A minibinder against an excisionase-family DNA-binding domain

The surface covered by this binder had two parts: a helical face bearing lysines, and a loop in which arginines lay beside glycines and hydrophobic side chains. It belonged to a DNA binding domain-containing protein of the excisionase family, from Micromonospora.

Target sequence: MSEPVFLDMQQLADRYGVSKEWVKIRVKRREIPFTRLPGGRLVRFSREQVAQIDQLGAPEPALNGPLGRAA

Starting minibinder, 83 residues: SFFDFEADEERGIEDFLIELMQEDNPEEALRGKSPSLKEGLREISKNPKIRKKVIDIALGIIKKGEYEEEKRNARVLLKMLLN

Computed backbone of the complex, before any changes:
């Protein structure tokens, strides 16, 4: 199965194990990047946008452990 | 509130429509599965000026829309506003 080029809101929510409402709120607040399809109102997320959103969700650092200052 | 129909009517209408167009089952969403869409529908329905504008936009989407999902959702919205 090929992956879709763009995800919709439900697919993005599924990626993070969160509700569709989590995605809707962040789109409305412009807290995550997204694409609006031309001539319409459908919201989609490109592979690049998903990568950018993934980077916003950083794990909690282990500042005093062996991995806490990785370069 | 979920949509700002009073302070910025055009923004409130557009935000409502954007949210509606993301729904796979717009009827269930508007009936209450989406609290924001249910409340938005109520606000639109009680304001004759806003209701007329949304009806006109929904008709335009049904006639000239590029996306079948949006046409489907606009038809459901129109049905509910005309009741």
């Amino acid at each position: 199965m090929s992956e879709p080029v763009f995800l919709d809101m439900q697919q993005l929510a599924d990626r993070y194990g969160v509700s569709k409402e989590w995605v809707k709120i962040r789109v409305k607040r412009r807290e995550i990047p997204f694409t609006r399809l031309p001539g319409g109102r459908l919201v989609r997320f490109s592979r690049e946008q998903v990568a950018q959103i993934d980077q916003l969700g950083a794990p909690e650092p282990a500042l005093n452990g062996p991995l806490g200052r990785a370069a | 509130s979920f949509f700002d129909f009073e302070a910025d009517e055009e923004r409130g209408i557009e935000d409502f429509l954007i949210e509606l167009m993301q729904e796979d089952n717009p009827e269930e969403a508007l009936r209450g599965k989406s609290p924001s869409l249910k409340e938005g529908l109520r606000e639109i329905s009680k304001n004759p000026k806003i209701r007329k504008k949304v009806i006109d936009i929904a008709l335009g989407i049904i006639k000239k829309g590029e996306y079948e999902e949006e046409k489907r959702n606009a038809r459901v919205l129109l049905k509910m506003l005309l009741n």

All structures and binding outcomes here were computed predictions, and none was measured in an assay. Each mutant was made from, and compared with, the best binder up to that point, called the parent sequence.

1. When Q22->F was made, the binder was predicted to bind far worse. In the binder's first helix, Q22 had rested against target M9, L42 and V43 and hydrogen-bonded to the backbone of R41 and V43. The mutant could not be placed reliably. Phenylalanine cannot make those side-chain hydrogen bonds, and its ring may also have been too bulky.

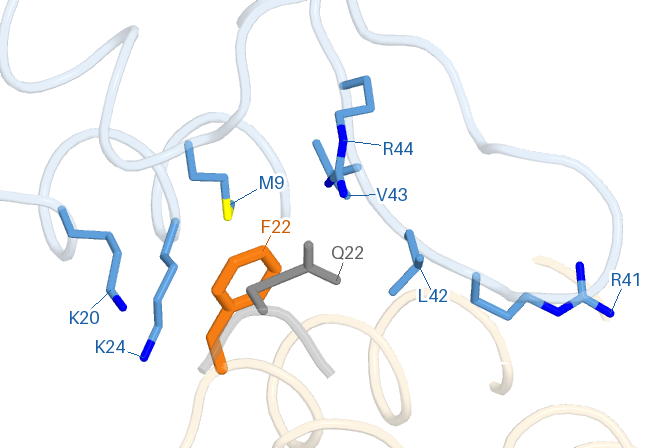
Q22->F, with the old side chain gray, the new one orange, and target residues including M9, R41, L42 and V43 blue. In every panel, a dashed line is a polar contact in that particular model; the text follows the consensus of the predictions, so the two can differ.

2. Y67->D was a large predicted regression from the parent sequence. From a binder loop, Y67 had lain against target L37, G40 and L42 and donated a hydrogen bond to the backbone of P38. No dependable complex emerged with aspartate, which was probably too short and too polar to cover this patch.

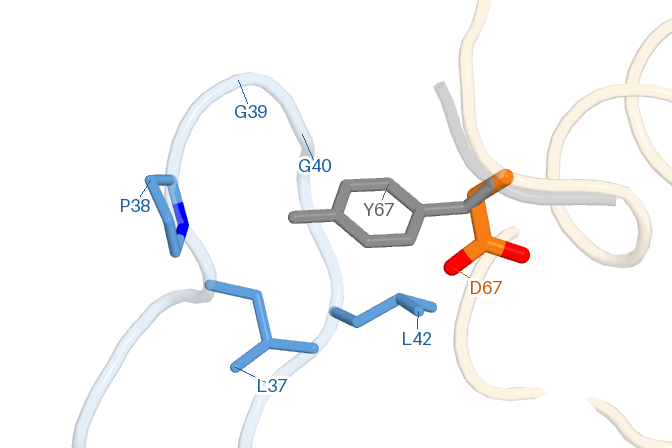
Y67->D, overlaid on the parent pose, with target L37, P38, G40 and L42.

3. Under F3->E and Y67->Q, the computed affinity moved sharply downward. Binder loop residue F3 had only grazed target K28, whereas Y67 had covered the target loop. The binding mode became uncertain. Loss of the tyrosine was the likelier cause, although the paired swaps could not be separated.

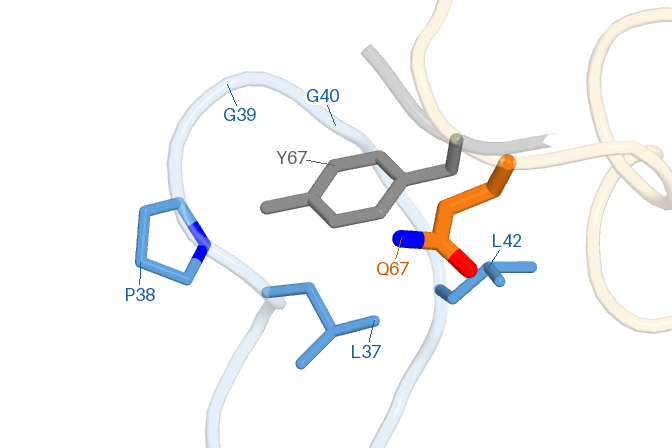
Y67->Q with target L37, P38, G40 and L42.

4. L17->E with M21->I was predicted to leave the binder holding the target far less tightly. Both original residues had leaned on target R41 from the first helix, and the mutant found no convincing position. The arginine's long side chain may have needed this nonpolar support more than another acidic partner, but neither swap was tested alone.

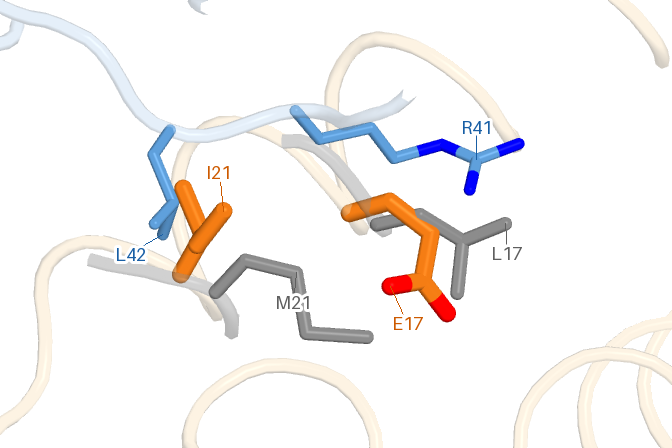
L17->E and M21->I, overlaid on the parent pose, with target R41 and L42.

5. With Y67->N in place, modelled binding was far worse. The complex was again poorly defined. Asparagine is neutral, so charge alone seemed not to explain the aspartate result: both side chains lacked the ring that had spread across target L37, G40 and L42.

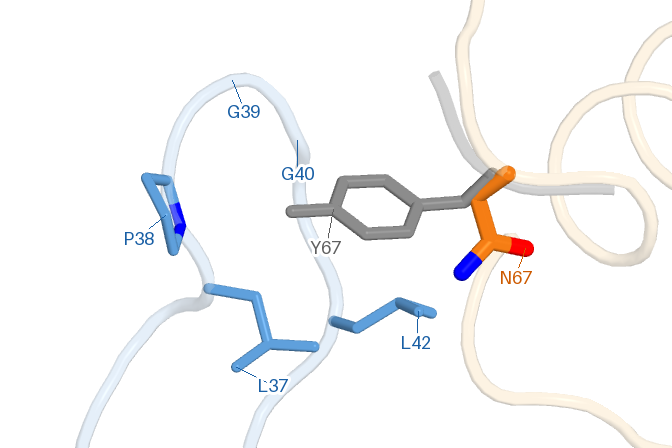
Y67->N, overlaid on the parent pose, with target L37, P38, G40 and L42.

6. F2->E registered as a predicted regression from the parent sequence. Near the binder's N-terminus, F2 had made a backbone hydrogen bond to target K28. Glutamate lay against that lysine and formed a salt bridge, but binder E19 lost its packing against target K24. The new ion pair apparently did not repay what was given up.

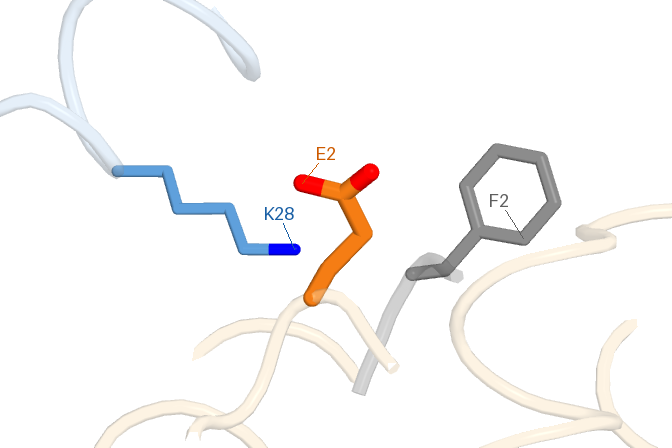
F2->E with target K28.

7. Under Y67->M, the predicted affinity fell steeply, and no trustworthy placement remained. Methionine offered hydrophobic surface for target L37 and L42, but neither a flat ring nor a hydroxyl for the P38 backbone. Hydrophobicity alone therefore appeared insufficient.

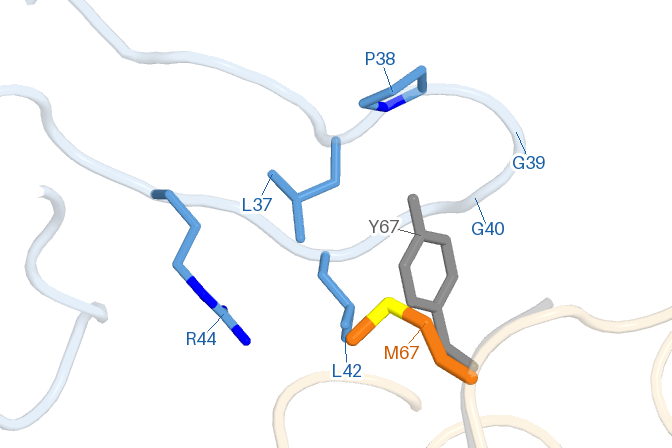
Y67->M, overlaid on the parent pose, with target L37, P38, L42 and R44.

8. E14->W was expected to leave the binder far more weakly attached. On the first helix, E14 had formed salt bridges with target R36 and R41. The mutant had no well-defined fit, plausibly because a large neutral ring deprived those arginines of their countercharge.

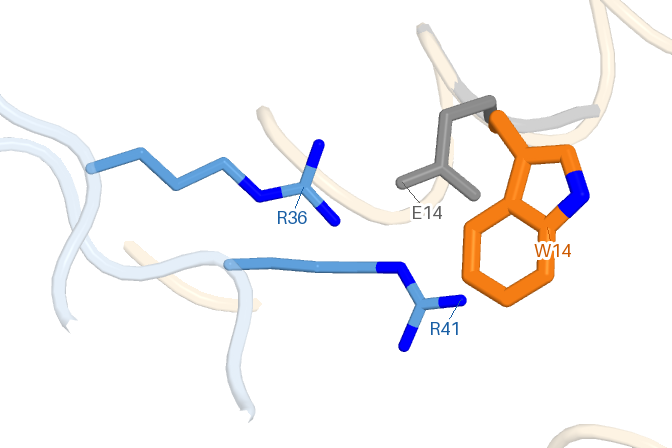
E14->W, overlaid on the parent pose, with target R36 and R41.

9. When E70->D was made, the binder was computed to bind far worse. From the fifth helix, E70 had nestled against target G40, R41 and L42, hydrogen-bonding to the backbone of R41 and L42. Aspartate kept the charge, yet the docking became unreliable. Shorter by one methylene, it probably could not reach the same backbone groups.

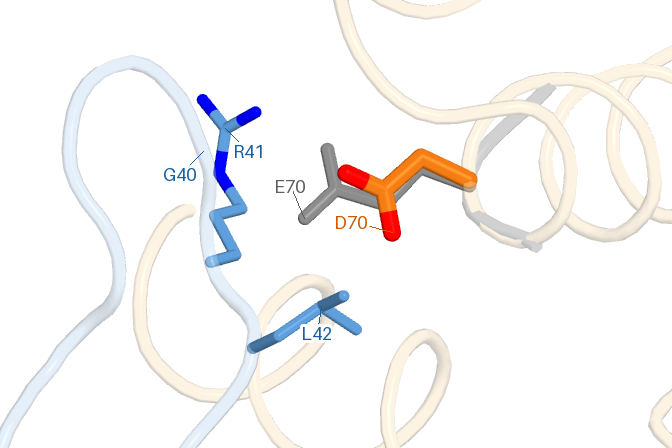
E70->D, overlaid on the parent pose, with target G40, R41 and L42.

10. E23->Q marked a large step back in predicted binding. In the loop after the first helix, E23 had formed a salt bridge with target K24. Glutamine has nearly the same shape, but gave no settled complex, suggesting that the negative charge mattered here.

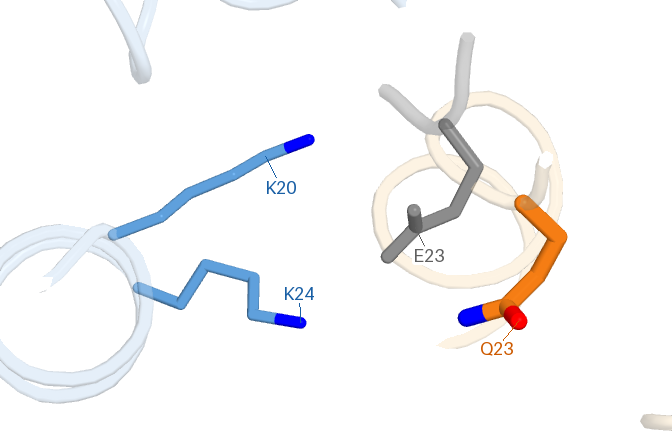
E23->Q with target K20 and K24.

11. Under E19->F, the modelled affinity moved upward. On the first helix, E19 had paired with target K24 but also sat near the like charge of target E21. Phenylalanine gave up the salt bridge and lay against K24 and K28, while binder F2 gained packing with target I25 and K28. Relief of repulsion and contact with the lysines' hydrocarbon stems may both have helped. This mutant became the parent sequence.

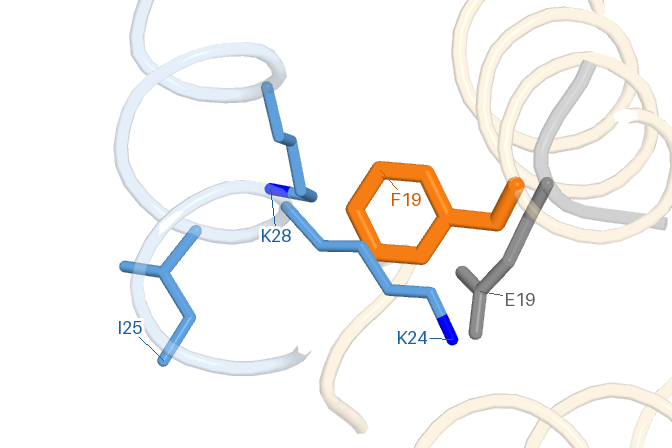
E19->F with target K24, I25 and K28.

12. I18->A with E66->L was predicted to loosen binding. On the first helix, I18 had pressed against target R41, which alanine scarcely reached. In a binder loop, L66 made closer contact with target G39 than glutamate had. Meanwhile, binder E14 lost its salt bridge to target R36 and its packing against R41. Weaker support around the arginines probably outweighed the added contact, though neither swap was isolated.

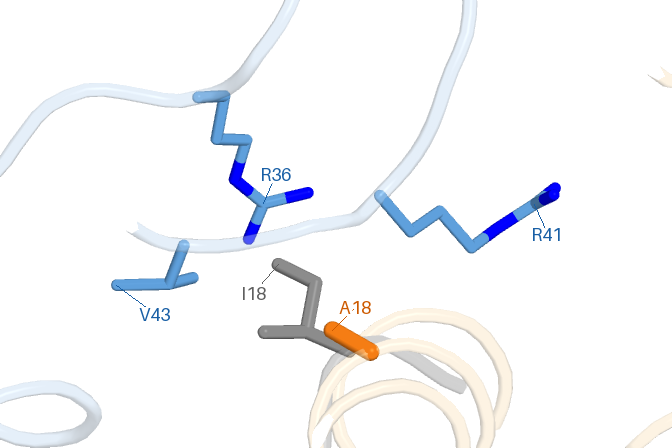
I18->A with target R36, R41 and V43.

13. Once R11->Q and Q22->N were made, the binder was predicted to bind better. On the first helix, R11 had stood near the like charge of target R30, whereas glutamine made no lasting target contact. N22 preserved the packing against target M9, L42 and V43 and the hydrogen bonds to K20, R41 and V43. Binder D24 also gained a salt bridge with target K20. Reduced repulsion, a snugger amide or both could have been responsible. Both swaps were carried forward.

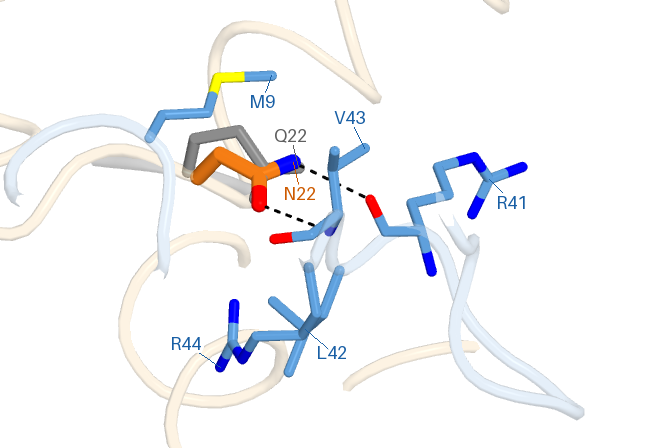
Q22->N with target M9, R41, L42 and V43.

14. Y67->E was a large computed regression from the parent sequence. Glutamate still touched target L42, but lost tyrosine's contacts with L37, P38 and G40, including the hydrogen bond to P38. The salt bridge between binder D24 and target K20 also disappeared. Like the earlier replacements, this pointed to a need for tyrosine's broad ring and polar tip.

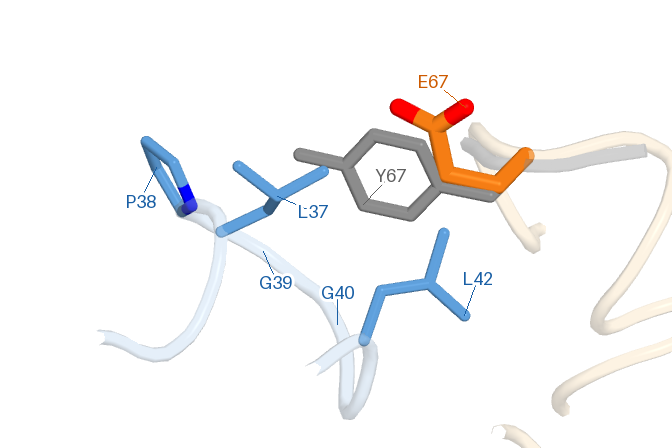
Y67->E with target L37, P38, G40 and L42.

15. Under F2->Y, the predicted affinity rose. In the binder's N-terminal loop, F2 had rested on target I25 and K28, whereas tyrosine only brushed them. A hydroxyl may suit a partly exposed edge, but the contacts did not explain the gain. This mutant became the parent sequence.

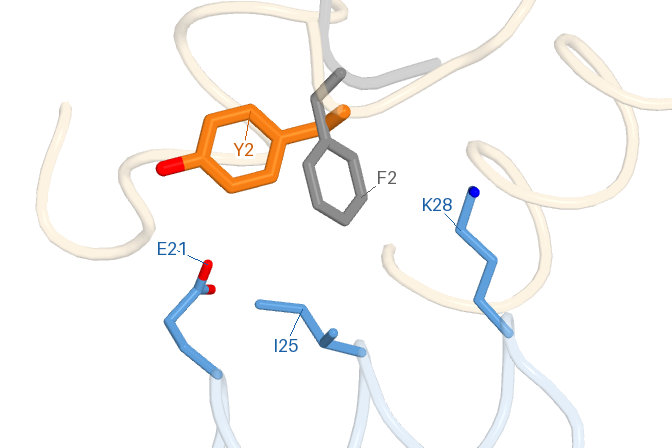
F2->Y with target E21, I25 and K28.

16. D24->E with E69->I was expected to leave the binder holding the target about as tightly. Binder loop position 24 remained acidic and close to target D8. On the fifth helix, isoleucine abandoned E69's packing against target L42 and its salt bridge with R44, and binder N22 lost its backbone hydrogen bond to target K20. Why these losses cost so little was unclear, and the parent sequence was retained.

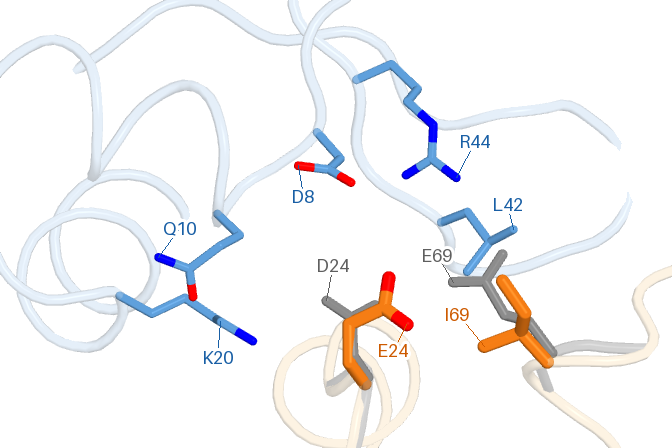
D24->E and E69->I with target D8, K20, L42 and R44.

The best design was mutant 15, which carried F2->Y, R11->Q, E19->F and Q22->N. It was predicted to bind far better than the starting sequence, and its interface was modelled with confidence.

Final sequence: SYFDFEADEEQGIEDFLIFLMNEDNPEEALRGKSPSLKEGLREISKNPKIRKKVIDIALGIIKKGEYEEEKRNARVLLKMLLN

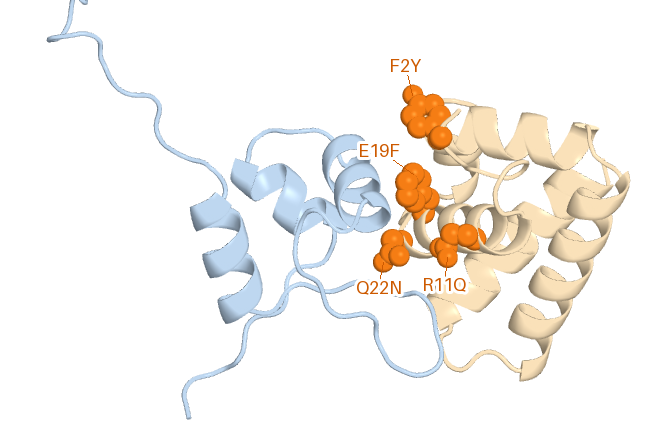
The final complex, with the target pale blue, the binder pale orange, and side chains that differ from the start as orange spheres.

The predictions favored a binder that gripped the target loop from R36 to V43 by both backbone and side chains. Binder Y67 supplied a ring and a hydroxyl, E70 a carboxylate with enough reach, and position 22 an amide, either glutamine or asparagine. Around target R41, they favored acidic E14 on the binder, together with nonpolar L17, I18 and M21, although those three were changed only in paired swaps. Against the target's helical face, they favored a negative charge at binder position 23, phenylalanine at 19 and tyrosine at 2. A neutral residue at 11 may have helped, while the salt bridge from 69 seemed dispensable.

The predictions argued against replacing the binder's Y67, shortening E70, neutralizing E23, putting an acid at 2, or substituting bulky rings for the polar groups at 14 and 22. Although the target surface was rich in positive charge, acids appeared useful only at particular sites, and elsewhere its lysines seemed better served by an aromatic neighbor.